Q: The target is a nucleotide pyrophosphohydrolase from a Candidatus Bathyarchaeota archaeon.

Target sequence: MDLRIFQNMMKERYGEEDKRRGAYFLFVVLSAEVGELADALKKEKSKNIEEELADIVFCCTALANYFEIDLEKALLSKYVEQTKEQISRKWGEPVEEWKGQNQ

Starting nanobody, numbered sequentially along the chain: EVQLQASGGGLVQAGGSLRLSCAASGRTRKVYYMAWFRQAPGKEREFVTAIEIIYGSTSYTDSVKGRFTISRDNAKNTVYLEMNSLKPEDTAVYYCATANAPYLASVAAESEYNYWGQGTQVTVSS

Modelled complex:
Amino acid sequence: MDLRIFQNMMKERYGEEDKRRGAYFLFVVLSAEVGELADALKKEKSKNIEEELADIVFCCTALANYFEIDLEKALLSKYVEQTKEQISRKWGEPVEEWKGQNQ
Amino acid sequence: EVQLQASGGGLVQAGGSLRLSCAASGRTRKVYYMAWFRQAPGKEREFVTAIEIIYGSTSYTDSVKGRFTISRDNAKNTVYLEMNSLKPEDTAVYYCATANAPYLASVAAESEYNYWGQGTQVTVSS
């Protein structure tokens, strides 16, 4: 299954509820799953790690749907279509520059 | 794992009031809903009320609307049920429960709730 197809399936299932509840709700859910991943890593339980990573990716697609972002396109543009050196350089740039330049 | 401690039950005359509390402990990071269910003798357990923990949205079964109020104290991981204008038909064991999923198909379905308290008896005499 492609990430774009998965993201669209999640939009159909949860998109309207997510819009009613808001981005802060989605952030709280994501933060909880990151905490669960931390616990799974501490216990070194690979099945739990697999499940929590899936939950984190789900949360990322929910946020992407909320903001009308094509997550697969963003990943390709940022990490696949640039070299490791280009990515490292961009990580060093100010956040203000990124926000202002994306429009 | 979430442990739930319900308290506040008792015997009260019709028209009276009680306040129940339910404290959650353990791994509470994924508690998204807390609810009260009740079970009268010889009957199936039924939904009474629920509160969504993040924003405080509430749901009530029709027979308690206007009489019962659920509230939360997130700092204590505790929910309260204020029961006013009590009727004999409110007599039941009251159970608190938590849901660990952020999305529920039905907030009133007991199958949505993962952890349950032991219950506290409420008896309303005529």

A: All structures and binding effects here come from computation, not measurement.

Q: What do the binder replacements p.Tyr32Phe in CDR1 and p.Ala99Ser in CDR3 do?

A: They are predicted to diminish binding. Tyr32 rests against target Val29, while Ala99 has no lasting contact. The new design cannot be placed reliably, so contacts don't explain the loss, and the start remains the baseline.

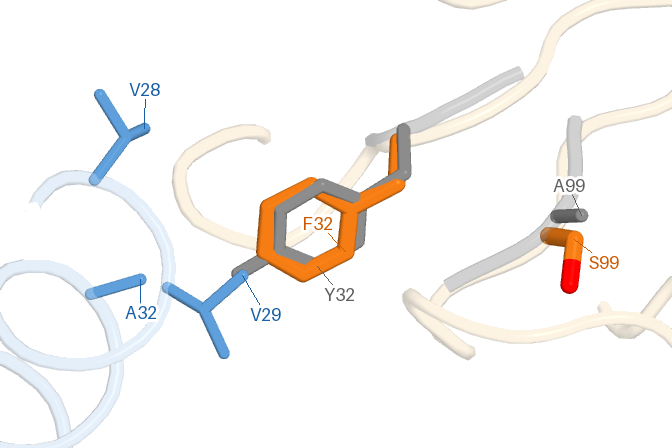
Replacements p.Tyr32Phe and p.Ala99Ser near target Val28, Val29 and Ala32, with old side chains gray, new ones orange and target residues blue. Dashes in these pictures mark polar contacts in a single prediction; the text follows the consensus of the predictions, so the two can differ.

Q: What about p.Arg27Leu and p.Lys30Arg in CDR1, with p.Tyr103Asn in CDR3?

A: This design is also predicted to diminish binding. In the baseline, Arg27 forms salt bridges with target Glu36 and Asp39, and Lys30 with Glu33. Tyr103 nestles among target Tyr14, Glu17, Phe25 and Phe58 and hydrogen-bonds to Asp18. Asparagine probably cannot fill that space, but the new pose is uncertain.

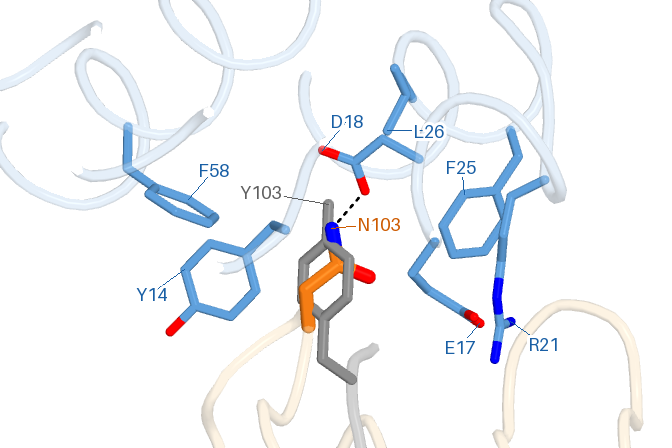
Replacement p.Tyr103Asn amid target Tyr14, Asp18, Phe25 and Phe58.

Q: And p.Arg27Leu alone?

A: By itself it is predicted to diminish binding, leaving no dependable pose. Leucine cannot pair with target Glu36 and Asp39, which probably outweighs any relief from removing a positive charge near target Lys43.

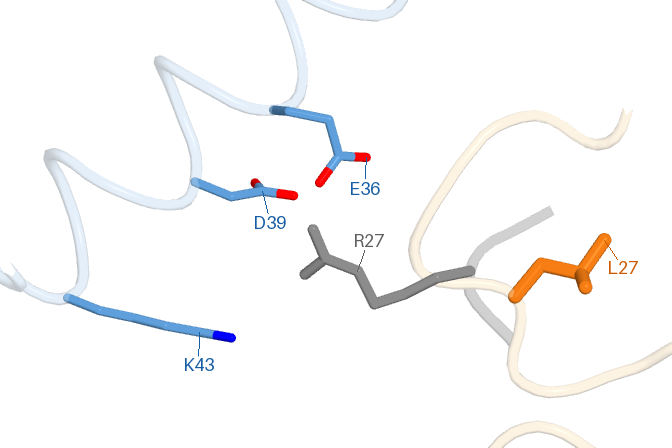
Replacement p.Arg27Leu, overlaid on the earlier pose, beside target Glu36, Asp39 and Lys43.

Q: How do p.Glu52Asp and p.Ile54Leu fare in CDR2?

A: Predicted binding is essentially unchanged. The shorter acid keeps the salt bridge to target Arg21, and leucine still touches target Phase25 and Val28, though no longer Tyr24. Both preserve the original chemistry, and neither is carried forward.

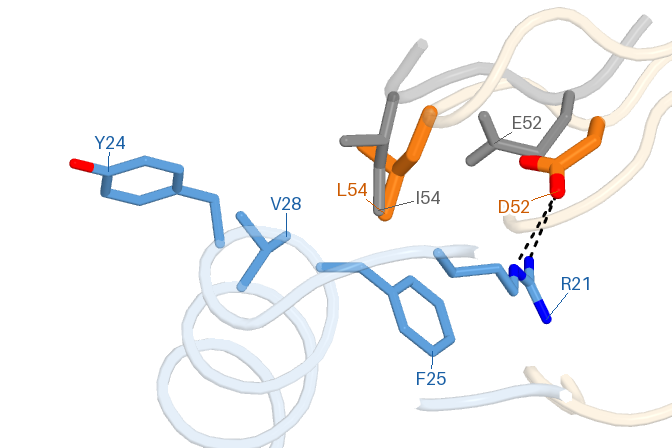
Replacements p.Ile54Leu and p.Glu52Asp beside target Arg21, Tyr24, Phe25 and Val28.

Q: What comes of p.Arg27Met with p.Pro102Met in CDR3?

A: The pair is predicted to diminish binding. Pro102 lies against target Phe25 and Val29, its backbone hydrogen-bonded to Arg21. Methionine may loosen that loop, but the pose is unresolved, and losing Arg27's charge could be explanation enough.

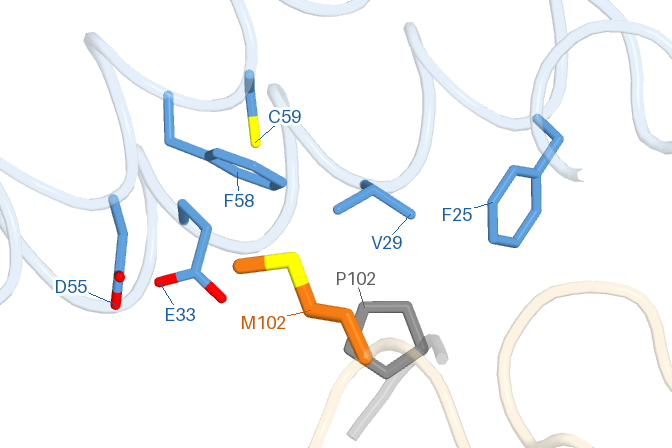
Replacement p.Pro102Met near target Phe25, Val29 and Phe58.

Q: And p.Arg27His, p.Lys30His and p.Pro102Asp?

A: Together they are predicted to diminish binding, with no clear placement. Histidine is mostly neutral, so the salt bridges to target Glu33, Glu36 and Asp39 probably suffer, while aspartate brings negative charge toward an already acidic surface.

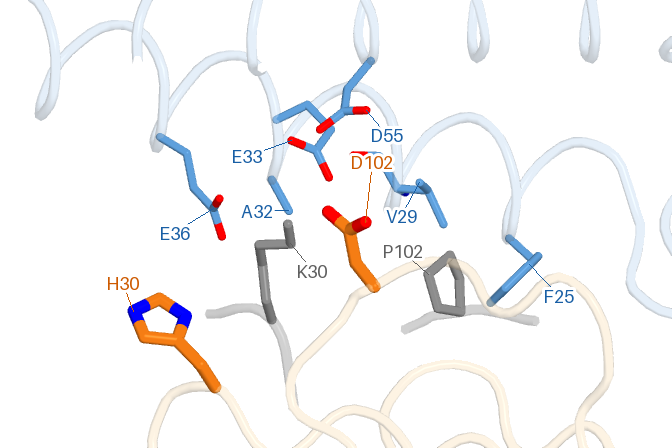
Replacements p.Pro102Asp and p.Lys30His near target Val29, Glu33, Glu36 and Asp55.

Q: What does p.Tyr32Arg do?

A: It is predicted to boost binding greatly, and becomes the baseline. Where tyrosine touched target Val29, arginine forms a salt bridge with Glu33, and the nanobody shifts. Binder Arg27 trades target Asp39 for Glu51 and Glu52, escaping Lys43, while binder Arg29 leaves target Ala32 and leans on Asp39. The added charge seems to seat CDR1 better among the acids.

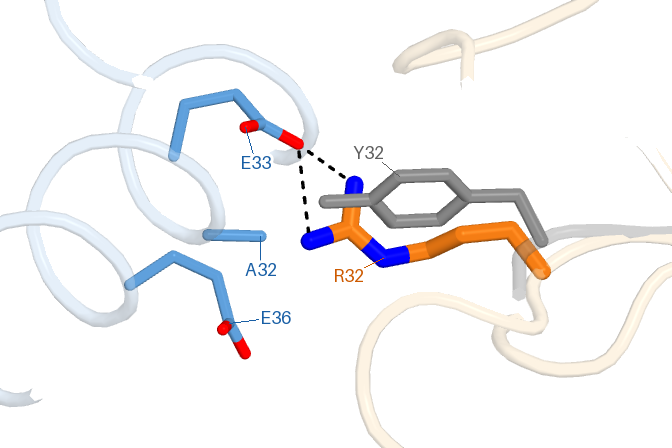
Replacement p.Tyr32Arg, with the old binder overlaid on the new pose, beside target Ala32, Glu33 and Glu36.

Q: From there, what about p.Arg29Trp in CDR1 and p.Leu104Gln in CDR3?

A: They are predicted to diminish binding. Arg29's salt bridges to target Glu36 and Asp39 give way to tryptophan lying against Glu36 and Asn48. Target Glu36 also switches from binder Arg27 to Arg32, so the bulky ring may disturb its neighbours. Gln104 keeps leucine's backbone hydrogen bond to target Arg21.

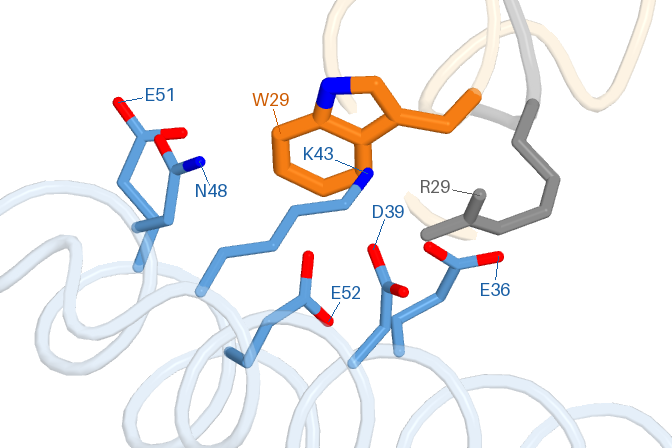
Replacement p.Arg29Trp near target Glu36, Asp39 and Asn48.

Q: And p.Arg29Thr with p.Tyr55Ala in CDR2?

A: This pair is predicted to boost binding and becomes the baseline. Threonine swaps Arg29's salt bridges for a hydrogen bond to target Glu36, and alanine gives up Tyr55's contact with target Phe25 and Val28. Smaller side chains may let the shifted pose settle, though neither replacement can be credited alone.

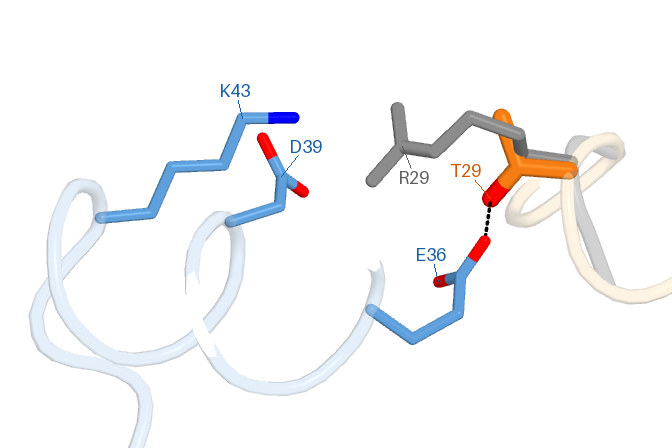
Replacement p.Arg29Thr beside target Glu36, Asp39 and Lys43.

Q: What happens with p.Arg27Met, p.Tyr33Gly in CDR1 and p.Tyr103Pro?

A: They are predicted to diminish binding sharply, and no trustworthy pose emerges. Tyr33 only grazes target Phe25, so the likelier causes are losing Arg27's salt bridges and Tyr103's ring, which fills a hydrophobic pocket lined by target Tyr14, Phe25, Leu26, Val29 and Phe58.

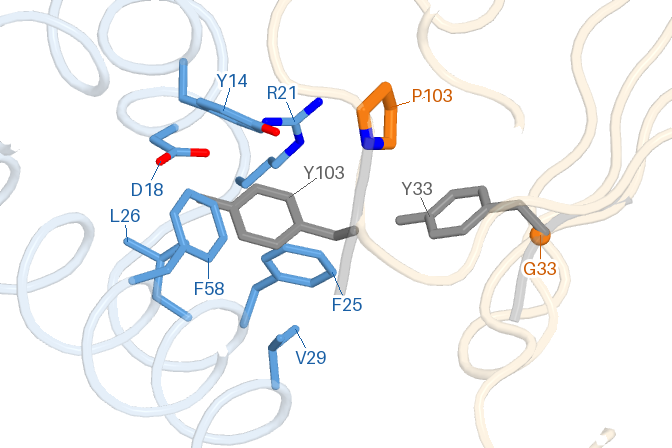
Replacements p.Tyr103Pro and p.Tyr33Gly, overlaid on the earlier pose, near target Tyr14, Phe25, Leu26 and Phe58.

Q: What about p.Val107Ile in CDR3?

A: Predicted binding stays about level. Neither side chain engages the target consistently, so the baseline keeps valine.

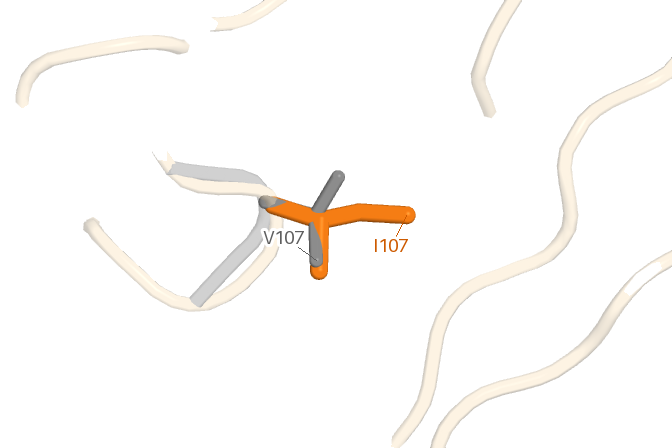
Replacement p.Val107Ile, with no target residue close enough to draw.

Q: And p.Ser57Gly in CDR2?

A: It makes little predicted difference. Neither serine nor glycine holds a contact with the target, and the baseline stands.

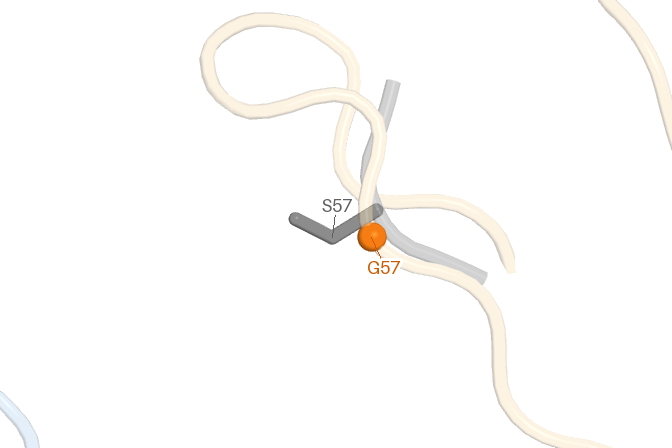
Replacement p.Ser57Gly, with no target residue near enough to show.

Q: What if p.Ser57Gly comes with p.Ile54Val and p.Ala55Gly?

A: The combination is predicted to boost binding, and all three enter the baseline. None of these positions steadily touches the target before or after, so the effect looks indirect, perhaps through a slimmer, more flexible CDR2. Binder Glu52 regains its salt bridge to target Arg21, while Leu104 loses its backbone hydrogen bond there. Binder Tyr103 trades close packing against target Asp18 and Arg21 for Glu17, still hydrogen-bonding to Asp18.

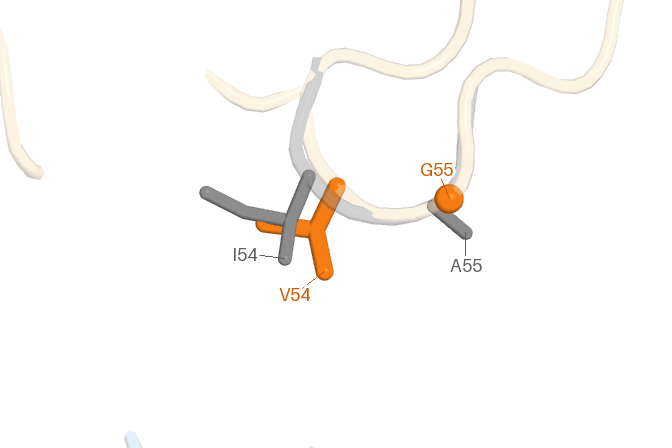
Replacements p.Ile54Val and p.Ala55Gly, with no target residue within drawing range.

Q: How do p.Thr29Leu and p.Ala105Gly in CDR3 fare?

A: They are predicted to diminish binding severely. Leucine cannot make Thr29's side-chain hydrogen bond to target Glu36, and glycine lacks the methyl that Ala105 sets against target Arg13 and Tyr14. Either could matter, as the resulting pose is unreliable.

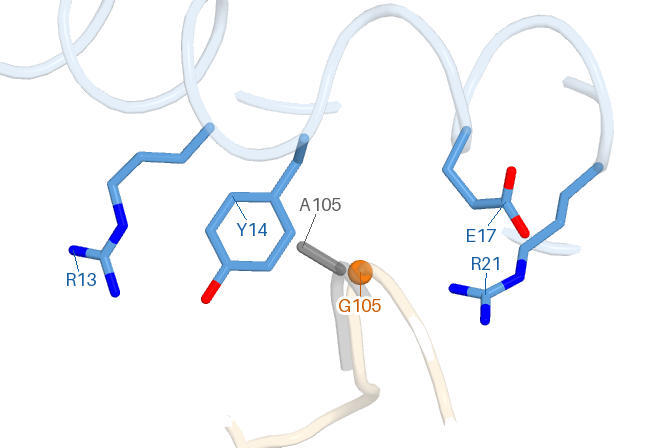
Replacement p.Ala105Gly near target Arg13 and Tyr14.

Q: And p.Thr29His, p.Tyr33Asp and p.Ala105Tyr?

A: This design is predicted to diminish binding substantially. His29 touches target Asn48 instead of bonding to Glu36, Asp33 loses tyrosine's faint contacts, and Tyr105 meets target Arg13 and Tyr14 as alanine does. Binder Arg27 loses target Glu36, Asn48 and Glu52. Binder Arg32 gains target Glu52 and Asp55, and Val54 reaches Val28, but apparently without compensating.

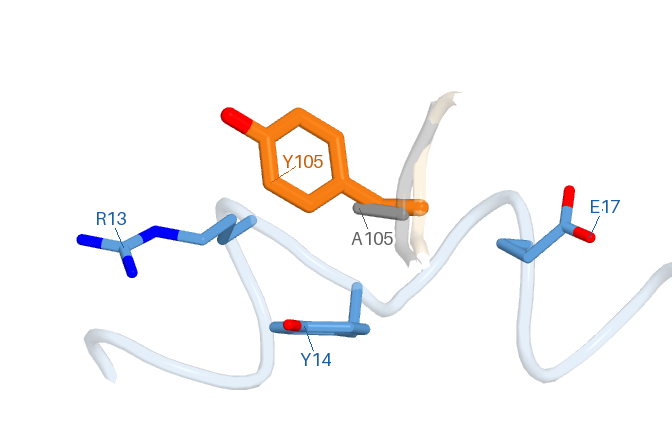
Replacement p.Ala105Tyr beside target Arg13, Tyr14 and Glu17.

Q: What about p.Arg27Lys, p.Leu104Ile and p.Ala105Gln?

A: The set is predicted to diminish binding steeply, and its placement is uncertain. Lysine keeps the charge but may not span target Glu36, Glu51 and Glu52 as arginine's broad tip does. Alternatively, glutamine could crowd target Arg13 and Tyr14, or isoleucine could reshape the loop where Leu104 brushes Tyr14 and Glu17.

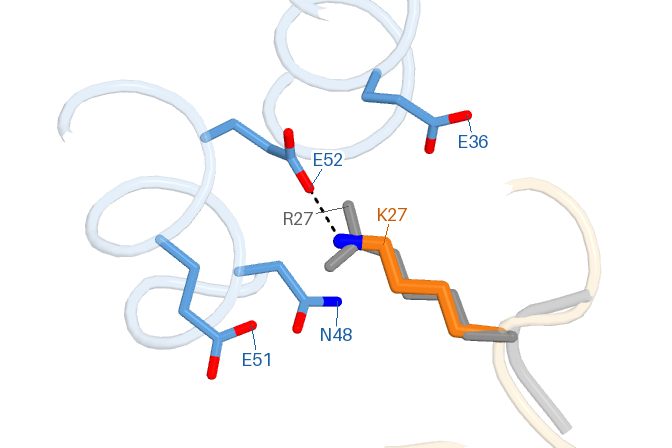
Replacement p.Arg27Lys among target Glu36, Asn48, Glu51 and Glu52.

Q: What do p.Pro102Ala and p.Tyr103Met do?

A: They are predicted to diminish binding greatly. Ala102 keeps proline's contacts with target Glu33 and Phe58 but loses Asp55 and Cys59. Met103 stays in the pocket, yet loses target Tyr14, Glu17 and the hydrogen bond to Asp18. Binder Tyr33 and Leu104 gain hydrogen bonds to target Arg21, but these seem a poor exchange for the fit of the two rings.

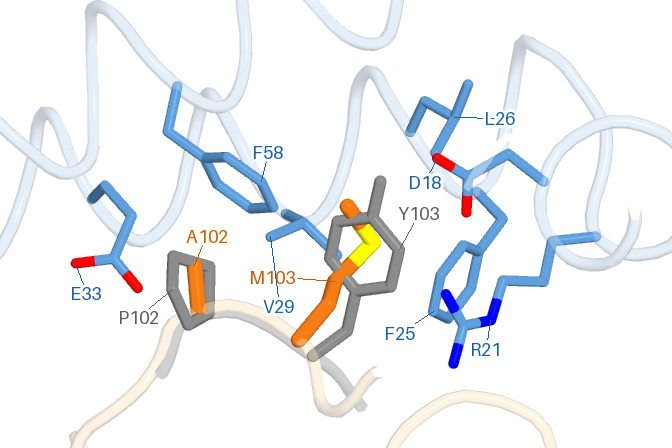
Replacements p.Tyr103Met and p.Pro102Ala among target Asp18, Phe25, Glu33 and Phe58.

Q: And p.Arg27Ser with p.Lys30Tyr?

A: Both together are predicted to diminish binding drastically, with no credible pose. In the baseline, Lys30 pairs with target Glu33, Glu52 and Asp55, beside Arg27's salt bridges. Neutral replacements probably leave this acidic cluster short of partners.

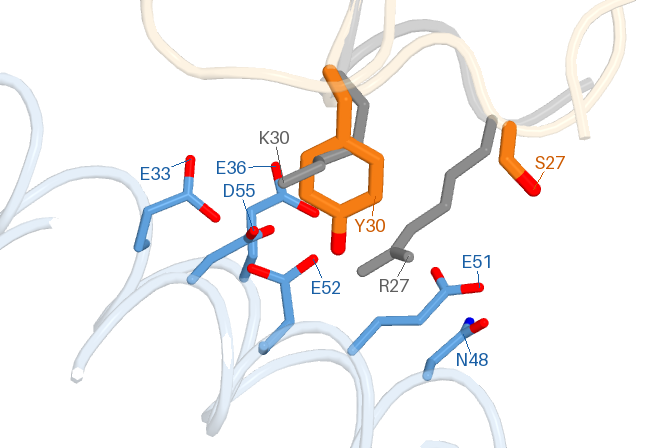
Replacements p.Lys30Tyr and p.Arg27Ser, overlaid on the earlier pose, near target Glu33, Glu36, Glu51, Glu52 and Asp55.

Q: What about p.Pro102Phe and p.Leu104Val?

A: They are predicted to diminish binding by a wide margin. Pro102 fits against target Glu33, Asp55, Phe58 and Cys59, where phenylalanine may be too large, whereas Leu104 only skims the target. Without a settled pose, the cause stays uncertain.

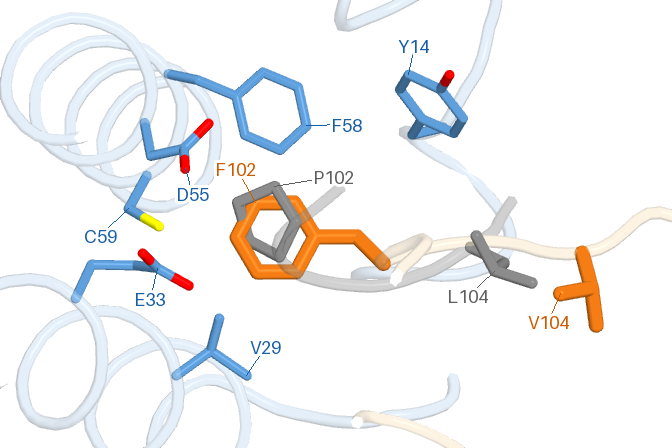
Replacements p.Pro102Phe and p.Leu104Val near target Tyr14, Glu33, Asp55, Phe58 and Cys59.

Q: Which design is best overall?

A: The baseline carrying p.Arg29Thr, p.Tyr32Arg, p.Ile54Val, p.Tyr55Gly and p.Ser57Gly. It is predicted to bind far better than the start, with a confidently modelled interface.

Its sequence: EVQLQASGGGLVQAGGSLRLSCAASGRTTKVRYMAWFRQAPGKEREFVTAIEIVGGGTSYTDSVKGRFTISRDNAKNTVYLEMNSLKPEDTAVYYCATANAPYLASVAAESEYNYWGQGTQVTVSS

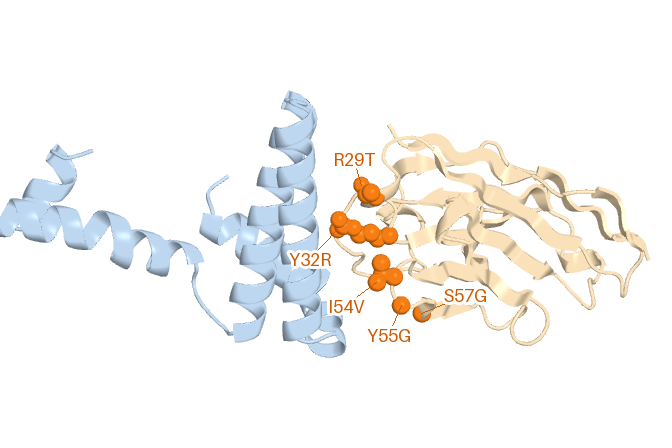
The whole final complex, with the target pale blue, the binder pale orange and side chains that differ from the start as orange spheres.

Q: What does this target want from a binder?

A: The predictions favor positive charge in CDR1, facing the target's acidic helices. Binder Arg27 pairs with target Glu36, Glu51 and Glu52, Lys30 with Glu33, Glu52 and Asp55, and Arg32 with Glu33. Position 29 does well with a small, polar threonine bonding to target Glu36.

In CDR3, they favor a compact proline at 102 against target Phe58 and Cys59, and tyrosine at 103, its ring in the hydrophobic pocket and its hydroxyl available to target Asp18. Binder Ala105 rests against target Arg13 and Tyr14. Binder acids meet the target's arginines, Glu52 with Arg21 and Glu112 with Arg13, while CDR2 positions 54, 55 and 57 fare best small.

They disfavor removing CDR1's charges at 27 and 30, putting large hydrophobic or aromatic groups at 29, and replacing Pro102, Tyr103 or Ala105. Most of those warnings rest on combined replacements, so each position's share remains an inference.